The target is a DNA-binding response regulator of the NtrC family from Pseudomonadaceae, and the sequence used here may be just one domain of it. The site is a helical surface that mixes leucines and alanines with acidic side chains, together with neighboring loops. The binder is a nanobody (VHH) of 117 residues. Every structure described here is a computed model, and every binding outcome is a prediction drawn from such models, not a measurement.

Target sequence: MNQASSPLGSYRPLLLLVEDEPLLRELATEALEALVDLQVIAVSTADAALNYLEQNGARIDVLFTDVRMPGRLDGEALAQLVAQRWPHIPVILTSGDRLAVPRGAGRTRFMPKPWHIDDMANCVNEALGQSRVA

Starting nanobody: QVQLQESGGGLVQPGGSLRLSCAASGSISGIKTVGWYRQAPGKQREPVAISGNDGRTYYAEPVKGRFTISRDNAQNKVYLQMNSLKPEDTAVYYCWLADRAEKTYSWGQGTQVTVSS

Residues are numbered sequentially along each chain, not by an antibody numbering scheme. In the starting model, the nanobody's Y37, P47, I50 and W96 gather around target L27, while its Y58 lies against target P22, L23 and E26. Binder T33 hydrogen-bonds to target E30. From CDR3, R100 and K103 form salt bridges with target E33 and D37, respectively, and Y105 rests on target L35 and I117.

All mutations are in the nanobody. Each mutant is built on the current lead, the best design up to that point, and compared with it.

D99→Q ranks better than the starting design. This CDR3 aspartate only grazes target A34, and the glutamine has no lasting contact at all, so the contacts do not explain the gain. Removing a negative charge near an acidic surface may help. The mutant becomes the current lead.

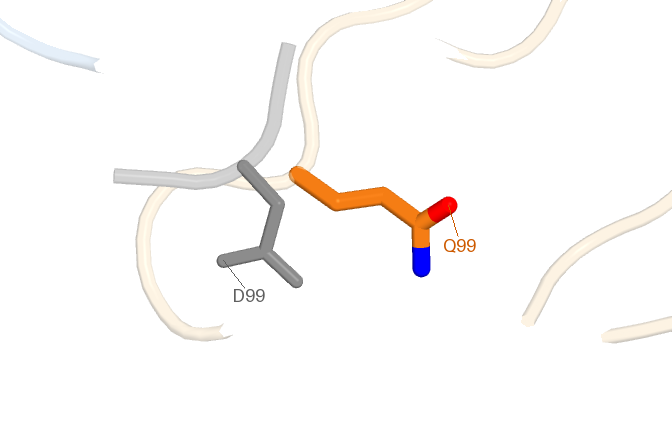
D99→Q, with the old side chain in gray and the new one in orange; target residues, blue in these close-ups, are too distant to be drawn here. Only one of the repeated predictions is pictured each time, with dashes for its possible hydrogen bonds; the description keeps to bonds found in a majority of the models.

W96→Y + R100→Y is a far poorer predicted binder. In the lead's CDR3, W96 covers target L27 and I117, while R100 forms salt bridges with target E30 and E33 and leans on A34. The mutant cannot be placed reliably, so its contacts are unknown. Shrinking the ring over the nonpolar patch or removing the charge that faces the glutamates could each be costly, but the pair cannot be separated. Neither mutation is kept.

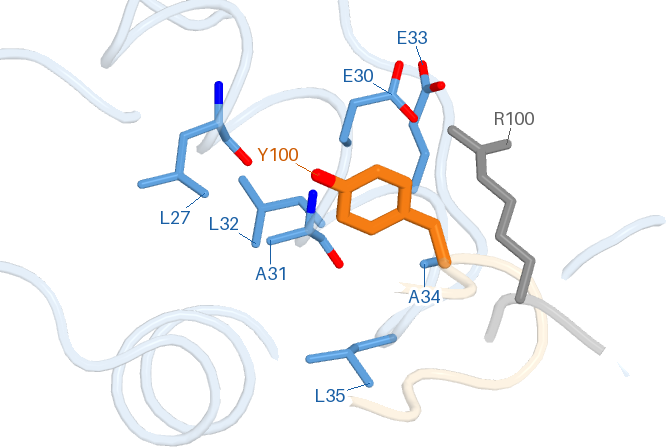
R100→Y, with the mutant overlaid on the earlier design's pose, beside target residues including E30, E33 and A34.

A98→I + K103→R + Y105→L is predicted to strengthen binding greatly. Within CDR3, A98 has no stable contact, whereas isoleucine reaches target A31. R103 preserves the lysine's salt bridge to target D37 and adds packing on A34, and L105 takes over the tyrosine's contacts with target L35 and I117.

Elsewhere, binder Y37 gains a hydrogen bond to the backbone of target W115, and binder Y58 gains one to target E26, although R100 loses its salt bridges and its packing. Fuller coverage of the helix's small alanines is a plausible source of the gain, but no single mutation can take the credit. All three enter the current lead.

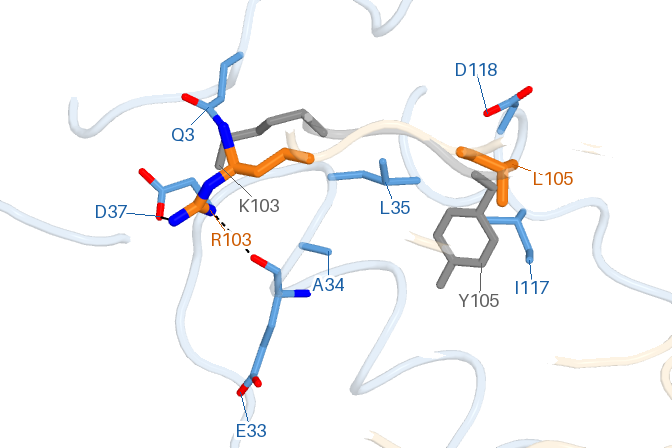
K103→R and Y105→L near target residues including A34, L35, D37 and I117.

With R103→I, the design ranks far worse. The arginine lies along target A34 and pairs with D37, and with isoleucine there the model finds no dependable pose. A short, branched hydrocarbon cannot form a salt bridge, which suggests that reach and positive charge matter here. R103 stays.

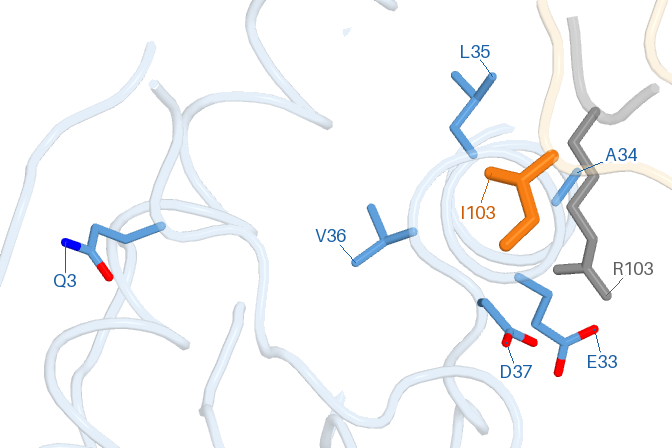
R103→I beside target residues including E33, A34 and D37.

I98→V + R103→S is predicted to weaken binding sharply. Valine contacts target L35 in place of A31, and serine merely brushes target A34 and L35, leaving D37 without its salt bridge. In CDR1, K32 and T33 both lose their hold on target E30, and new packing by binder K32, P47 and I50 evidently does not compensate. The result fits a need for positive charge at position 103, though the valine may share the blame. The lead is unchanged.

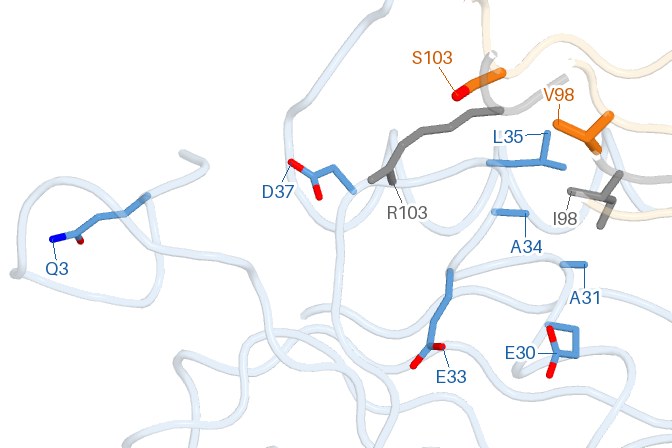
R103→S and I98→V, with target residues including A31, A34, L35 and D37.

Y58→I makes a poorer predicted binder. At this CDR2 position, isoleucine still touches target P22, L23 and E26, but the tyrosine's hydrogen bond to E26 is gone. Either that bond or the broad face of the ring could account for the difference, and this mutant cannot tell them apart. The tyrosine is retained.

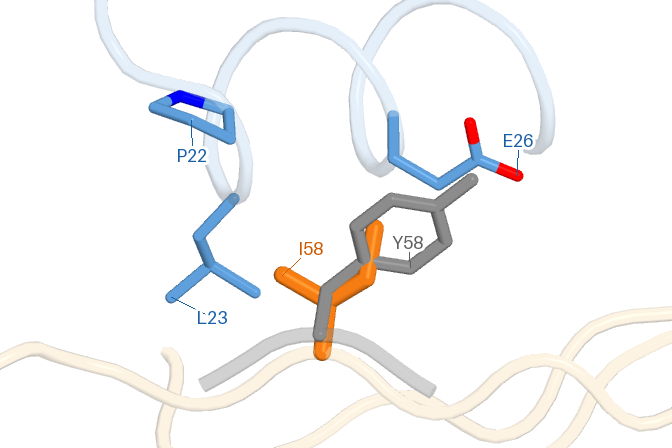
Y58→I against target P22, L23 and E26.

K32→T is predicted to strengthen binding. The CDR1 lysine forms a salt bridge with target E30, while threonine makes no persistent contact. Around it, binder R100 regains its salt bridge to target E33, though it also comes close to the like-charged target R12, and framework E46 settles against target P114. Binder Y58 loses its hydrogen bond to target E26, and R103 its packing on A34.

These mixed changes offer no clear cause for the gain, but they show that a modeled salt bridge is not always worth preserving. T32 joins the current lead.

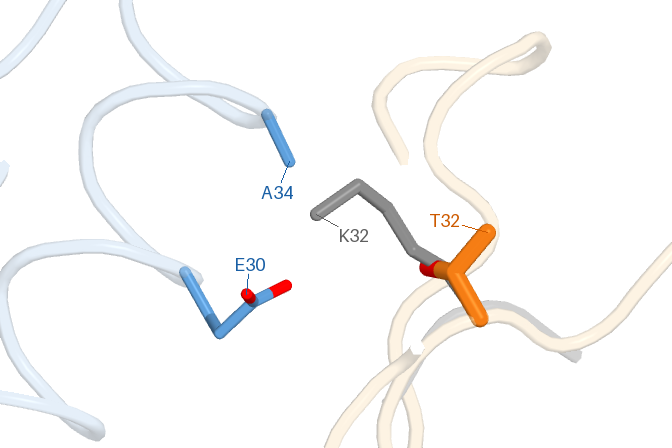
K32→T near target E30 and A34.

Y59→S ranks about the same as the lead. Both side chains only skim target L23, so this CDR2 position seems to contribute little to the interface. The mutation is not carried forward.

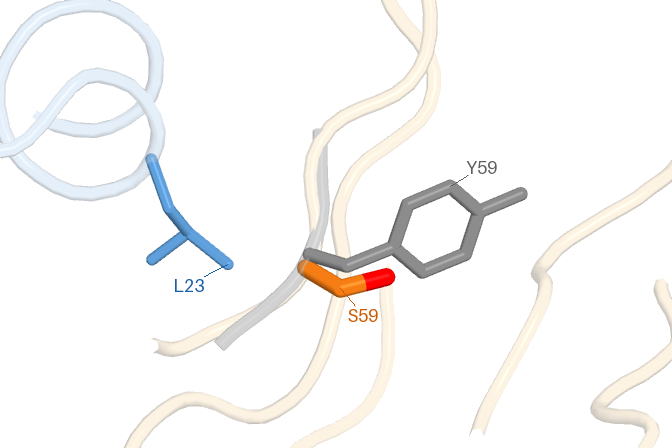
Y59→S next to target L23.

For T33→I + I98→F, predicted binding is much weaker. Isoleucine at position 33 cannot make the threonine's hydrogen bond to target E30 and touches L27 instead. Phenylalanine at position 98 lies on target E30 and A34 in place of A31.

The whole pose shifts. Binder R45 and R56 find polar partners in target H116 and E26, but binder Y37 comes away from target L27 and I117. The missing hydrogen bond, the bulkier ring or both may be responsible, and both mutations are dropped.

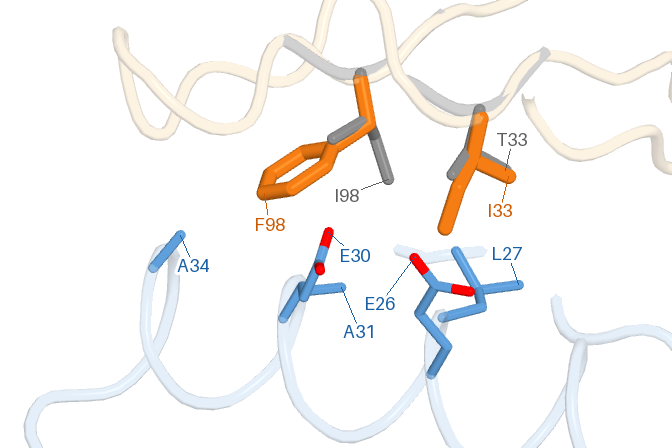
I98→F and T33→I, with the old binder overlaid on the new pose, near target residues including L27, E30, A31 and A34.

I98→H also ranks far worse. The isoleucine sits on target A31, whereas the histidine mutant has no trustworthy pose to inspect. Because this mutation stands alone, it shows that position 98 is sensitive. A flat, polar ring is probably a poor match for the small nonpolar surface of an alanine. The lead keeps I98.

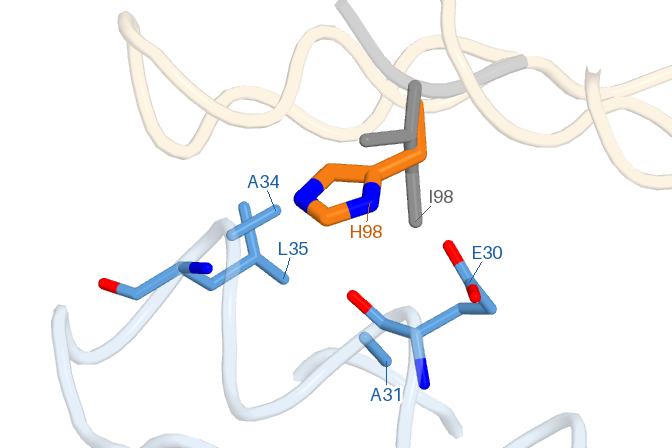
I98→H, with the mutant overlaid on the earlier design's pose, near target E30, A31, A34 and L35.

Y58→R yields a far poorer predicted binder. Arginine forms a salt bridge with target E26 but gives up the tyrosine's packing on P22 and L23. Binder Y37 and E46 also lose touch with target I117 and P114, respectively. Even on this acidic helix, an added charge pair appears to be worth less than covering the proline and leucine. The lead stands.

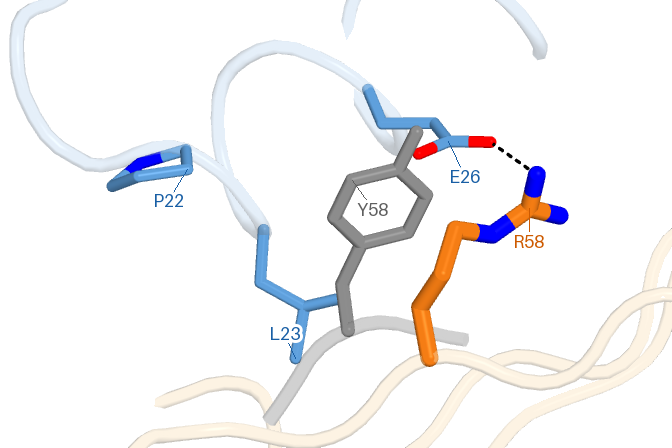
Y58→R beside target P22, L23 and E26.

G52→L + Y58→F ranks better. In CDR2, G52 has no regular contact, while leucine packs against target E30, presumably along the nonpolar part of its side chain. Phenylalanine keeps the tyrosine's packing on target P22, L23 and E26. Binder R103 returns to target A34, and I50 loses its contact with E26.

The gain cannot be assigned to either mutation alone. Still, set beside the isoleucine and arginine mutants, it suggests that the ring at position 58 matters more than the hydroxyl. This mutant becomes the current lead.

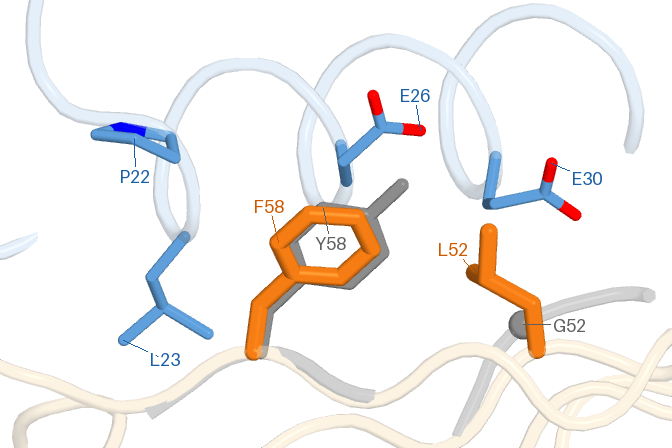
Y58→F and G52→L with target P22, L23, E26 and E30.

R103→K leaves predicted binding essentially unchanged. Lysine lacks the arginine's hydrogen bonds to the backbone of target E33 and A34, but it keeps the packing on A34 and D37 and the salt bridge to D37. A long, positive side chain therefore seems sufficient, and the earlier three-mutation gain may owe more to positions 98 and 105. The lead retains arginine.

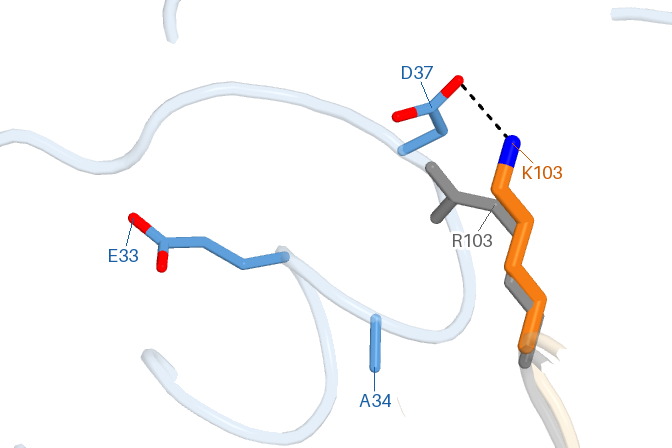
R103→K alongside target E33, A34 and D37.

I50→W is predicted to weaken binding substantially. At this CDR2 position, tryptophan keeps the isoleucine's contacts with target L23 and L27 and adds E26, and binder R45 and W107 gain hydrogen bonds to target H116 and D118. However, binder F58 leaves target P22, and R103 leaves A34. The large ring may crowd a closely fitted spot and unsettle other contacts. I50 remains.

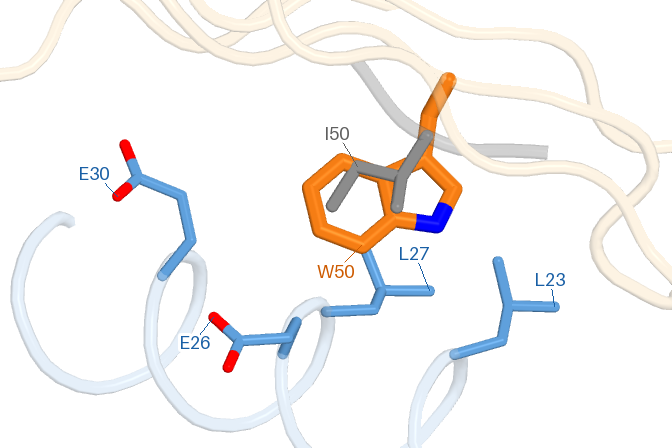
I50→W against target L23, E26, L27 and E30.

T33→Y ranks worse. Like threonine, tyrosine packs on target E30 and hydrogen-bonds to it, and binder I98 even gains a contact with target L35. Nothing in these contacts explains the decline, though the larger side chain may be harder to accommodate. The lead keeps T33.

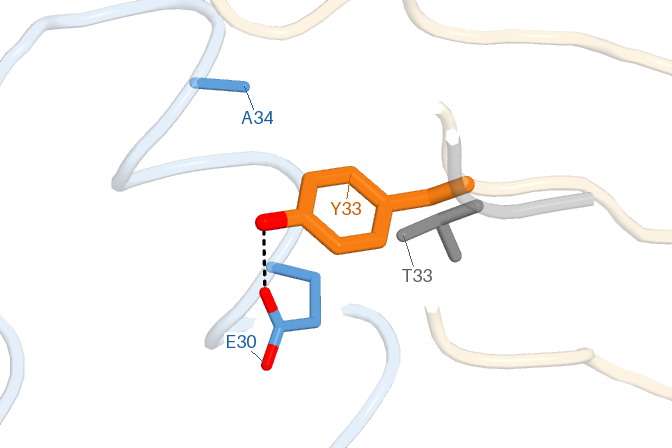
T33→Y near target E30 and A34.

The best design overall is the lead that emerges from G52→L + Y58→F. Relative to the start, it carries K32→T + G52→L + Y58→F + A98→I + D99→Q + K103→R + Y105→L. It is a far better predicted binder than the starting nanobody, and its interface is modeled with confidence.

Final nanobody: QVQLQESGGGLVQPGGSLRLSCAASGSISGITTVGWYRQAPGKQREPVAISLNDGRTFYAEPVKGRFTISRDNAQNKVYLQMNSLKPEDTAVYYCWLIQRAERTLSWGQGTQVTVSS

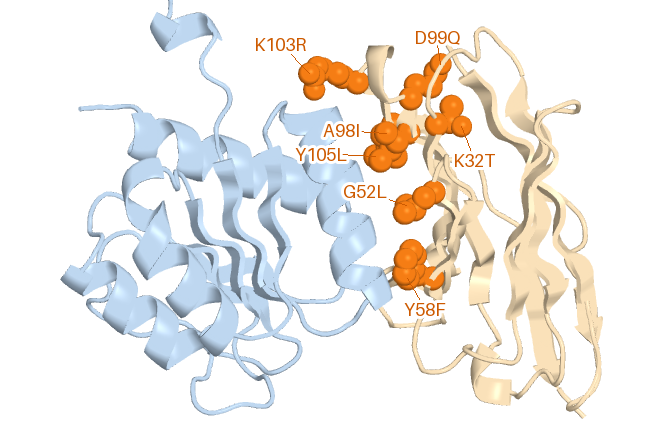
The whole final complex, with the target in pale blue, the binder in pale orange and the side chains that differ from the start as orange spheres.

Against this target, the predictions favor closely fitted nonpolar side chains along the helix: a compact isoleucine at binder position 50 over target L23 and L27, an aromatic ring at 58 over P22 and L23, and an isoleucine at 98 over A31. Leucines at 52 and 105, facing target E30 and the L35 and I117 patch, belong to improved designs but are never tested alone. Binder W96 and framework Y37 bridge target L27 and I117, while framework P47 and W107 add to this packing and Q44 and E46 meet target P114.

The favored polar contacts are a small hydrogen-bonding threonine at binder position 33 for target E30, and arginine or lysine at 103 for target D37. Binder R100 pairs with target E30 and E33, though its own contribution is not isolated. Neutral residues are preferred to the original charges at 32 and 99, and position 59 appears tolerant. The models argue against extra bulk at 33 or 50, a polar ring at 98, removing the positive charge at 103, and trading the ring at 58 for a salt bridge.